The target was a LURP-one-related family protein from Bacillota, with this sequence: MKLYIKQKVFSIGEKFNVVDEYGETHFSVEGSFFRIPKQFLIYDRNNVQVATIDRQMFRLLPRYDIHCDNGPTITIKREFTFFKMKFVIEGVDWFFQGDFLDHNYDVLTGNQPIMQLRKHWFTWGDSYELKIDKAENALLSLCIAIVVDSEIERDRTSSSSSSSN

Its binding site centered on two loops, M57 to P62 and E79 to F82. Their hydrophobic side chains, including F58, L60, L61 and F80, lay among the arginines R55, R59, R63, R78 and R154.

The starting design was an 86-residue minibinder: SLEKYGGEPYSLFPNDPMLSIEVARDENGKYHALLVDAQGDEVPVSGDTFEDLLYMIAAVLRFAGDERAEPYIREVNRMIERLAAQ

Folding the sequences together gives this model.
């Protein structure tokens, strides 16, 4: 299963659509502005809310809780590192592999691929391709991709505020 | 925990319910700190000097990205400035 998100809107994080290879919307995502803690709401093609992503406040290590309808809570924790970003997924036996800053990473269980995020080029603009092993993993995989991008954007915003000549 | 180091541990912000930062010096003179939030997350850091350790503590506090860390960052920066003035 392949889903696409425009690179231009993904970093802004307010509201965007997630489309398939035919251009049909599968999910819509609404990010909070001015809300503390930060939150994302995910809606299906019928505009029914199917997931919530909440950033935990008051933690030394950034933590995001993913609540999918009728699923267990999945938590993504960012480890403290100086160079490469590192994340741990709690609640399922899934692992990250690859380079987050290049938007080139995988999630696996054991040796089996679950999802893959890559840059993708369309005539209507640059996108991220989310390749997912099974449709049943699409919602959680999308939520994981949103969390990772939220942390990439947080790092970029922090760096740009300390510019010098 | 910092008890495994031979130095006497002390707290940078004693009696603070939101954040614990304990510092100890090991037998080789290297500084170690353990930052613990109110929910039990622990981040160990170290530095060859106390100033190096303070830079590391500030880096962890900025990494957390929580506005409530700003008073702690400000105080750590003030400690660094006082050391640099000596």
């Amino acid at each position: 299963m392949k889903l696409y998100i425009k690179q231009k809107v993904f970093s802004i994080g307010e509201k965007f659509n997630v489309v398939d290879e035919y251009g049909e919307t599968h999910f819509s995502v609404e990010g909070s502005f001015f809300r503390i803690p930060k939150q994302f709401l995910i809606y299906d093609r019928n505009n029914v809310q199917v997931a919530t992503i909440d950033r935990q406040m008051f933690r030394l290590l950034p933590r995001y809780d993913i609540h999918c309808d009728n699923g267990p809570t999945i938590t993504i924790k960012r480890e403290f590192t100086f160079f490469k970003m590192k994340f741990v997924i709690e609640g399922v036996d899934w692992f990250f592999q690859g380079d987050f800053l290049d938007h080139n990473y995988d999630v696996l269980t054991g040796n089996q691929p679950i999802m893959q995020l890559r840059k993708h080029w369309f005539t209507w603009g640059d996108s991220y391709e989310l390749k997912i092993d099974k449709a049943e993993n699409a919602l959680l995989s999308l939520c994981i991709a949103i969390v990772v991008d939220s942390e990439i954007e947080r790092d970029r915003t922090s760096s740009s505020s300390s510019s010098s000549n | 925990s910092l008890e495994k180091y031979g130095g006497e541990p002390y707290s940078l912000f004693p009696n603070d319910p939101m954040l614990s930062i304990e510092v100890a010096r090991d037998e080789n003179g290297k500084y170690h700190a353990l930052l613990v939030d109110a929910q039990g997350d622990e981040v160990p850091v170290s530095g060859d000097t106390f100033e190096d350790l303070l830079y590391m503590i500030a880096a962890v506090l900025r990494f957390a990205g929580d506005e409530r860390a700003e008073p702690y960052i400000r105080e750590v920066n003030r400690m660094i400035e006082r050391l640099a003035a000596q």

Each step mutated the best binder so far, called the parent. All structures and binding effects described here came from a model, and none is an experimental finding.

Step 1 made Q39N in a binder loop, where the glutamine lay against target R59 and hydrogen-bonded to it. Computed binding went down. The asparagine still touched R59 but lost the hydrogen bond, probably because its amide had a shorter reach.

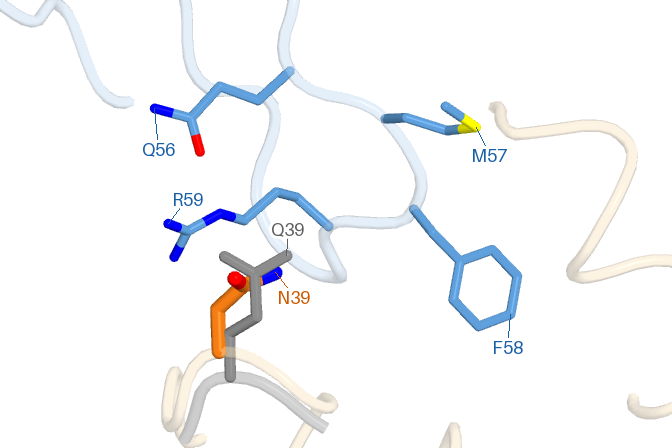
Q39N beside target Q56 to R59, with the old side chain gray, the new one orange and target residues blue. These views use one predicted model apiece and draw its polar contacts as dashes; the text follows the consensus of the predictions, so the two can differ.

Step 2 made Q39G, removing the same side chain and its bond to target R59. The mutation was predicted to boost binding and was carried forward. Glycine hardly reached R59, but binder D37 now packed against that arginine. A side chain in this loop may have carried a conformational cost, which glutamine partly repaid with its hydrogen bond and asparagine did not.

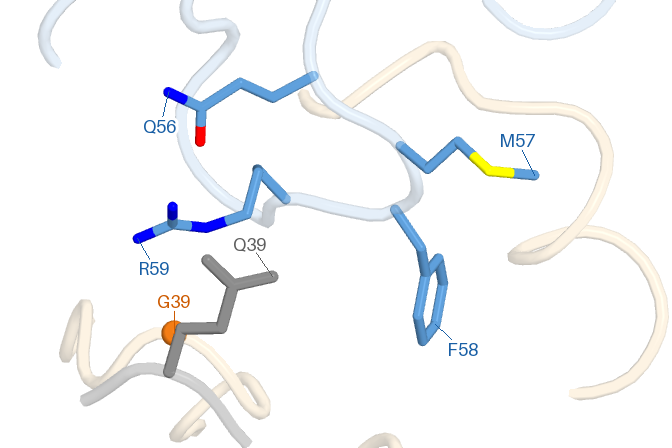
Q39G beside target Q56 to R59.

Step 3 combined G40Y in the binder's third strand with V60E in its first helix. The glycine had only grazed target R59, while the valine rested on target F80. The design was far less likely to bind, by the model, and had no reliable pose. A charge facing F80 or a bulky ring replacing glycine could each have been responsible.

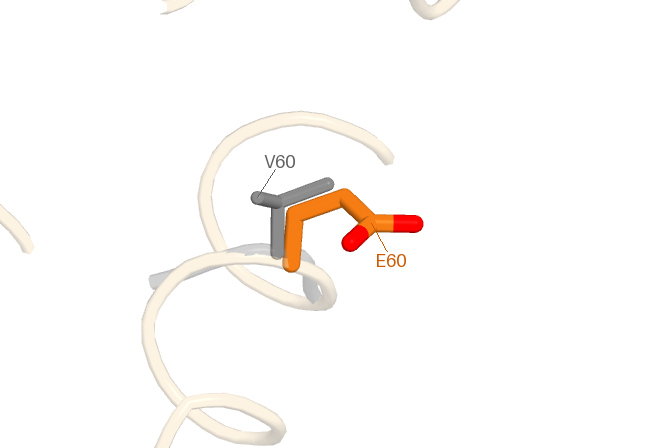
V60E, with the parent overlaid on the new pose and no target residue near enough to draw.

Step 4 made F63K and A64E where the first helix gave way to a loop. The phenylalanine had touched target P62, R78, E79 and F80; the alanine touched target L60 and bonded through its backbone to R55 and R154. The pair was predicted to be severely damaging. The binder could not be placed with confidence, plausibly because charged side chains suited this hydrophobic patch poorly.

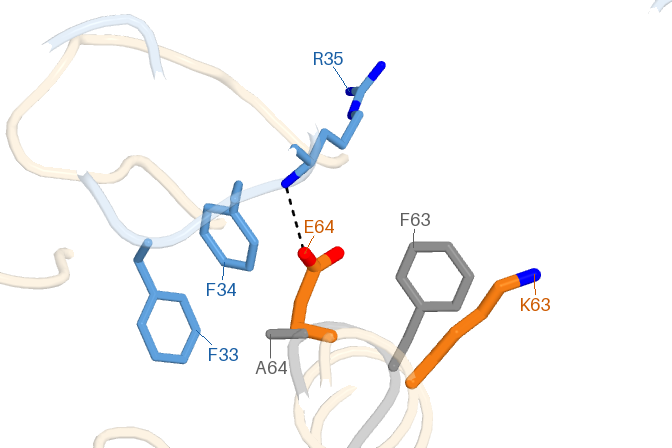
F63K and A64E near target F33, F34 and R35, with the parent overlaid on the new pose.

Step 5 paired D41K in the third strand with D66H in a loop. Binder D41 had formed salt bridges with target R59 and R63, while binder D66 touched target F58 and bonded to its backbone. Computed binding fell sharply, leaving no dependable pose. Repulsion between the lysine and the arginines was a likely cause, though neither mutation was tested alone.

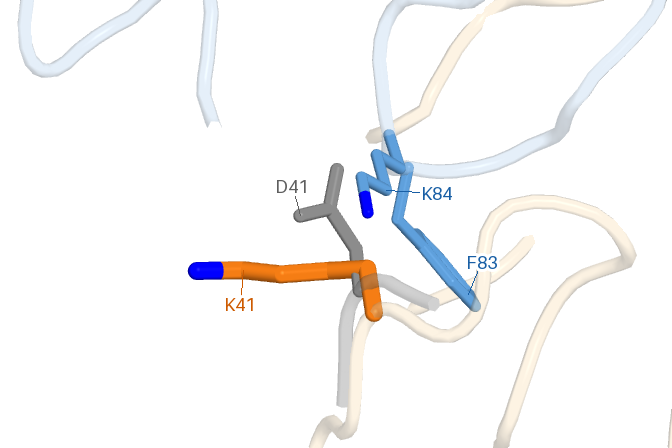
D41K near target F83 and K84, with the parent overlaid on the new pose.

Step 6 made D37S and F63Y. From the second strand, the aspartate had formed a salt bridge with target R59 and a hydrogen bond to the L60 backbone; the phenylalanine spanned both target loops. The pair was predicted to diminish binding greatly, and the pose became uncertain. The lost charge, the added ring hydroxyl or both may have been at fault.

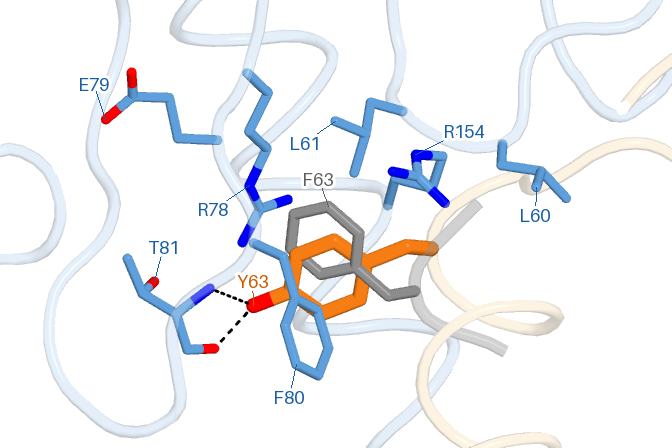
F63Y among target L60, L61, R78 to T81 and R154.

Step 7 joined L35R in the second strand with D66V. The leucine had touched target L60, and the aspartate held the backbone of target F58. By the model, binding became much less likely, and no convincing pose emerged. Arginine was presumably unwelcome near a positively charged loop, and valine's side chain could not supply the hydrogen bond.

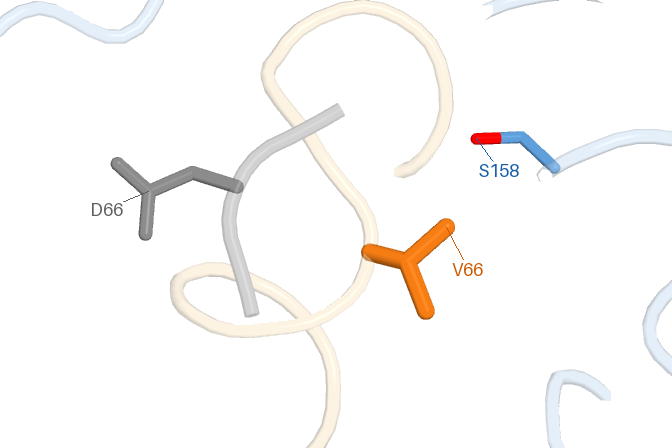
D66V near target S158, with the parent overlaid on the new pose.

Step 8 made A64V on a parent that still carried only Q39G. The alanine had touched target L60, with backbone bonds to target R55 and R154. The modelled interface deteriorated. Valine gained no contacts and lost the R154 bond, suggesting that its bulk shifted the backbone without improving the packing.

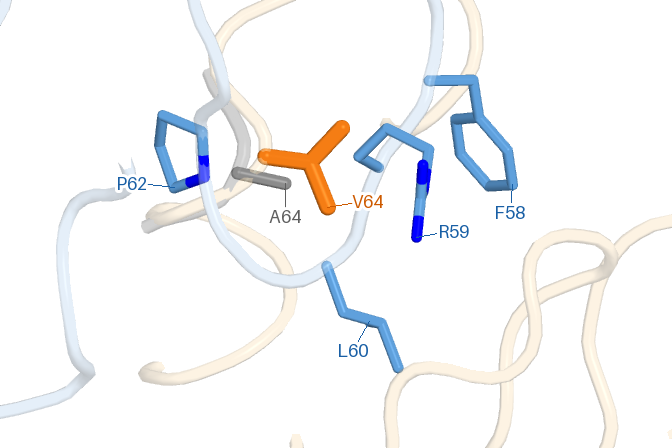
A64V beside target F58, R59, L60 and P62.

Step 9 made R68A and A69W in the second helix. The arginine had leaned on target F58, while the alanine had no steady contact. Computed binding went up, and both mutations entered the parent. Binder A68 still touched F58, and W69 packed against target F58, R59 and L60 and hydrogen-bonded to the R59 backbone, although binder D66 stopped packing on F58. The broad indole probably helped, as might removing a positive charge near so many arginines.

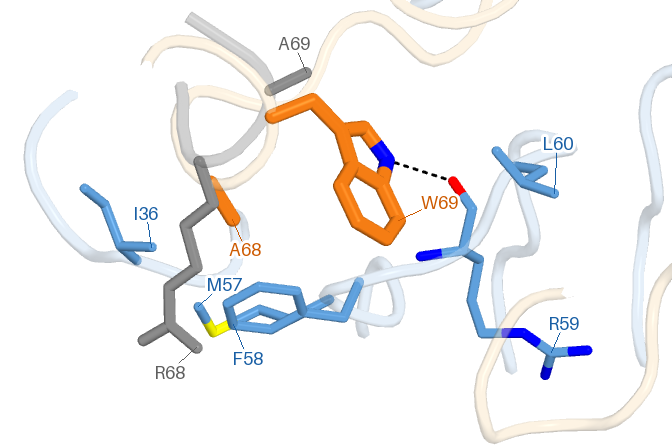
R68A and A69W with target I36 and M57 to L60.

Step 10 made A64L, replacing an alanine that now touched target L60 and bonded to R55. The mutation was predicted to be highly damaging. Leucine contacted target P62, R78 and F80 instead, and its backbone bonded to R154. Binder G65 also lost its bond to target R55, and binder F63 its contact with target E79. Leucine seemed too long to settle beside L60.

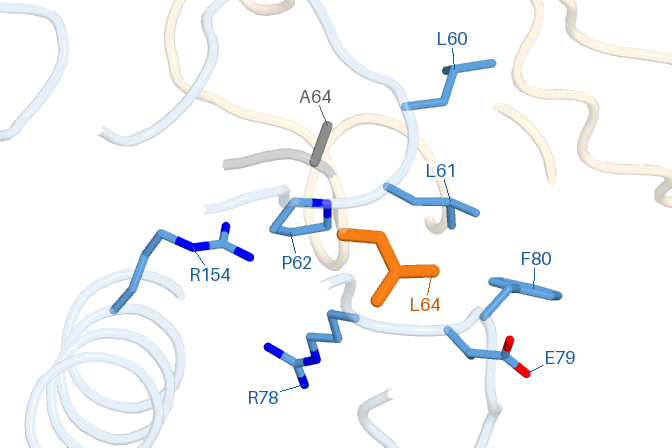
A64L among target L60 to P62, R78 to F80 and R154.

Step 11 combined D37S with the reversion G39Q. The aspartate had gripped target R59 and the L60 backbone, while the glycine scarcely met R59. The pair was predicted to diminish binding. Serine kept only packing against L60, and glutamine touched target F58 and R59. Binder D41 took over the backbone bond, but binder L35 and V43 lost hydrophobic contacts. Losing the salt bridge and undoing Q39G may both have contributed.

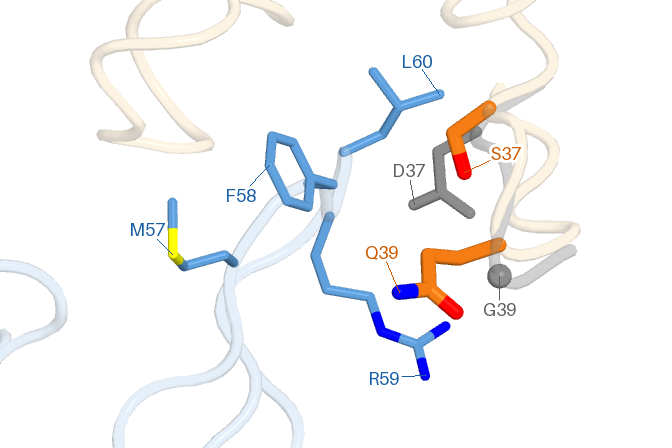
D37S and G39Q beside target M57 to L60.

Step 12 made A64V on the parent carrying Q39G, R68A and A69W, where the alanine touched target L60 and bonded to R55. The modelled interface improved, and the valine was kept. It packed against target R59 through P62, with backbone bonds to both R55 and R154. Binder F63 regained target L61, though binder G65 lost its R55 bond. The contrast with step 8 suggested that the second-helix mutations had reseated the target loop so that valine fitted, while leucine remained too large.

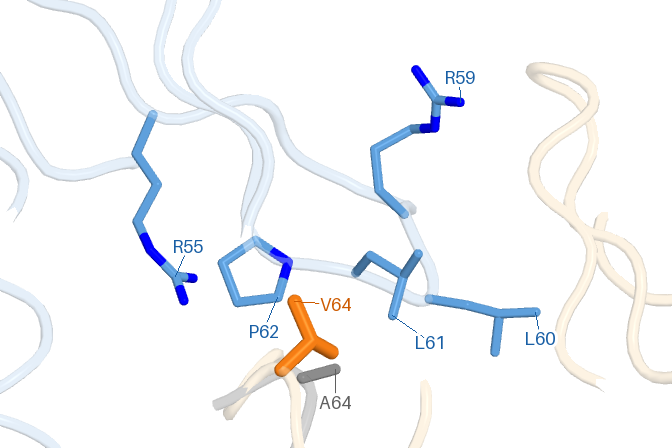
A64V beside target R55 and R59 to P62.

Step 13 made D37H and F63N. The aspartate had held target R59 and L60, and the phenylalanine covered target L61, P62 and R78 to F80. Computed binding dropped steeply. Histidine touched target F58 and L60 and bonded to the F58 backbone, but formed no salt bridge. Asparagine packed only on F80, with a backbone bond to target R154. The new bonds apparently could not replace the charge pair and the aromatic ring.

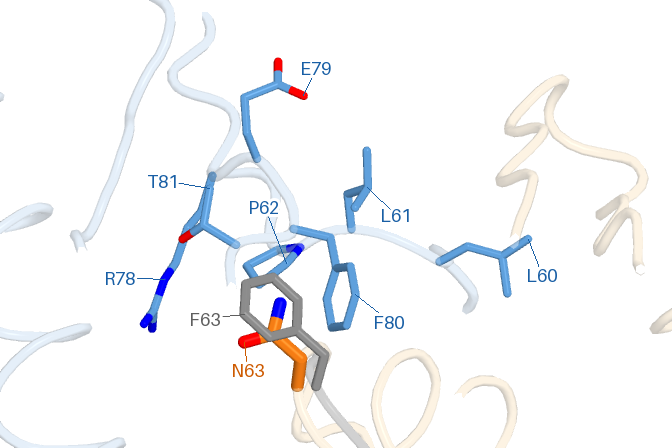
F63N among target L60 to P62 and R78 to T81.

Step 14 made D37V alone, replacing the partner of target R59 and the L60 backbone. The design was far less likely to bind, by the model. Valine touched L60 but made neither polar interaction. Binder D41 picked up the backbone bond, while binder L19 and L35 lost contact with L60. The carboxylate therefore seemed to position the target loop as well as balance its charge.

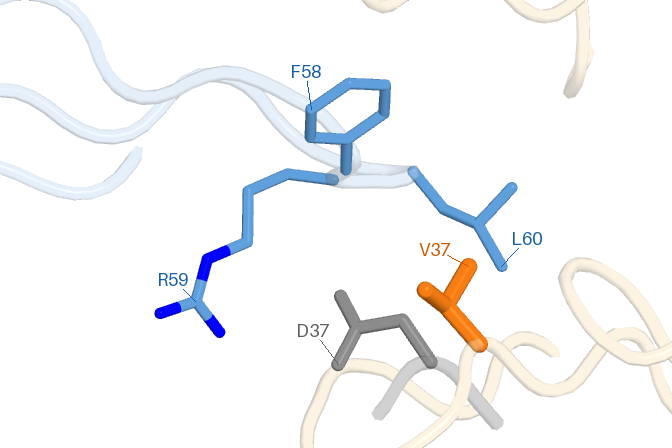
D37V beside target F58, R59 and L60.

Step 15 paired V43E in the third strand with D66R. The valine had nestled against target L60, L61 and F80, and the aspartate bonded to the target's F58 backbone. The modelled interface deteriorated badly. Glutamate retained only F80, arginine found no stable partner, and binder A68 and W69 lost target F58 and L60, respectively. A charge in the hydrophobic cluster and a charge reversal in the loop were both plausible causes.

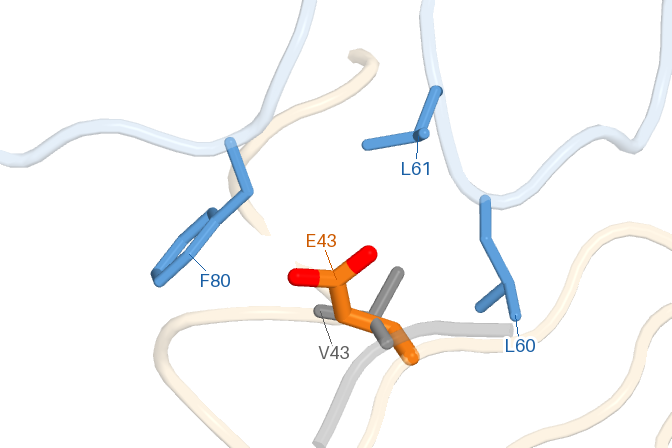
V43E beside target L60, L61 and F80.

Step 16 made A68E and W69A. The alanine had touched target F58, and the tryptophan lay across target F58 to L60. The pair was predicted to diminish binding greatly. Glutamate still met F58, but the new alanine only brushed it. Binder D66 gained a salt bridge to target R55, while binder V64 lost its R55 bond and F63 lost some packing. This fitted a role for tryptophan in supporting nearby contacts, without isolating it.

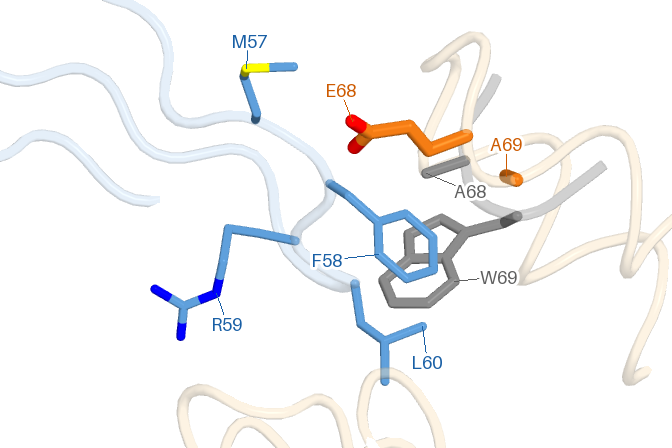
A68E and W69A beside target M57 to L60.

The best design came from step 12 and carried Q39G, A64V, R68A and A69W. It was predicted to bind far better than the start, through a confidently modelled interface. Its sequence was: SLEKYGGEPYSLFPNDPMLSIEVARDENGKYHALLVDAGGDEVPVSGDTFEDLLYMIAAVLRFVGDEAWEPYIREVNRMIERLAAQ

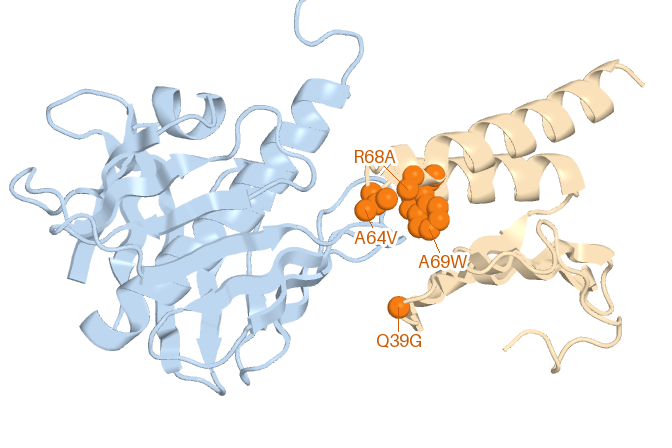
The final complex, with the target pale blue, the binder pale orange and the side chains that differ from the start as orange spheres.

The predictions favored a binder that surrounded the target's F58 to P62 loop with hydrophobic side chains and met its arginines with acids. On the binder, that meant aspartates at 37 and 41 for target R59 and R63, aliphatic residues at 35, 43 and 60, phenylalanine at 63 across both loops, and aspartate at 66 for the target's F58 backbone. Of these, only D37 was tested alone. The model also preferred glycine at 39, alanine at 68 together with tryptophan at 69, and, once that pair was present, valine at 64. It disfavored leucine at 64, removal of the acid at 37, and combinations that added positive charge, put charges on the hydrophobic face or stripped away its aromatic rings.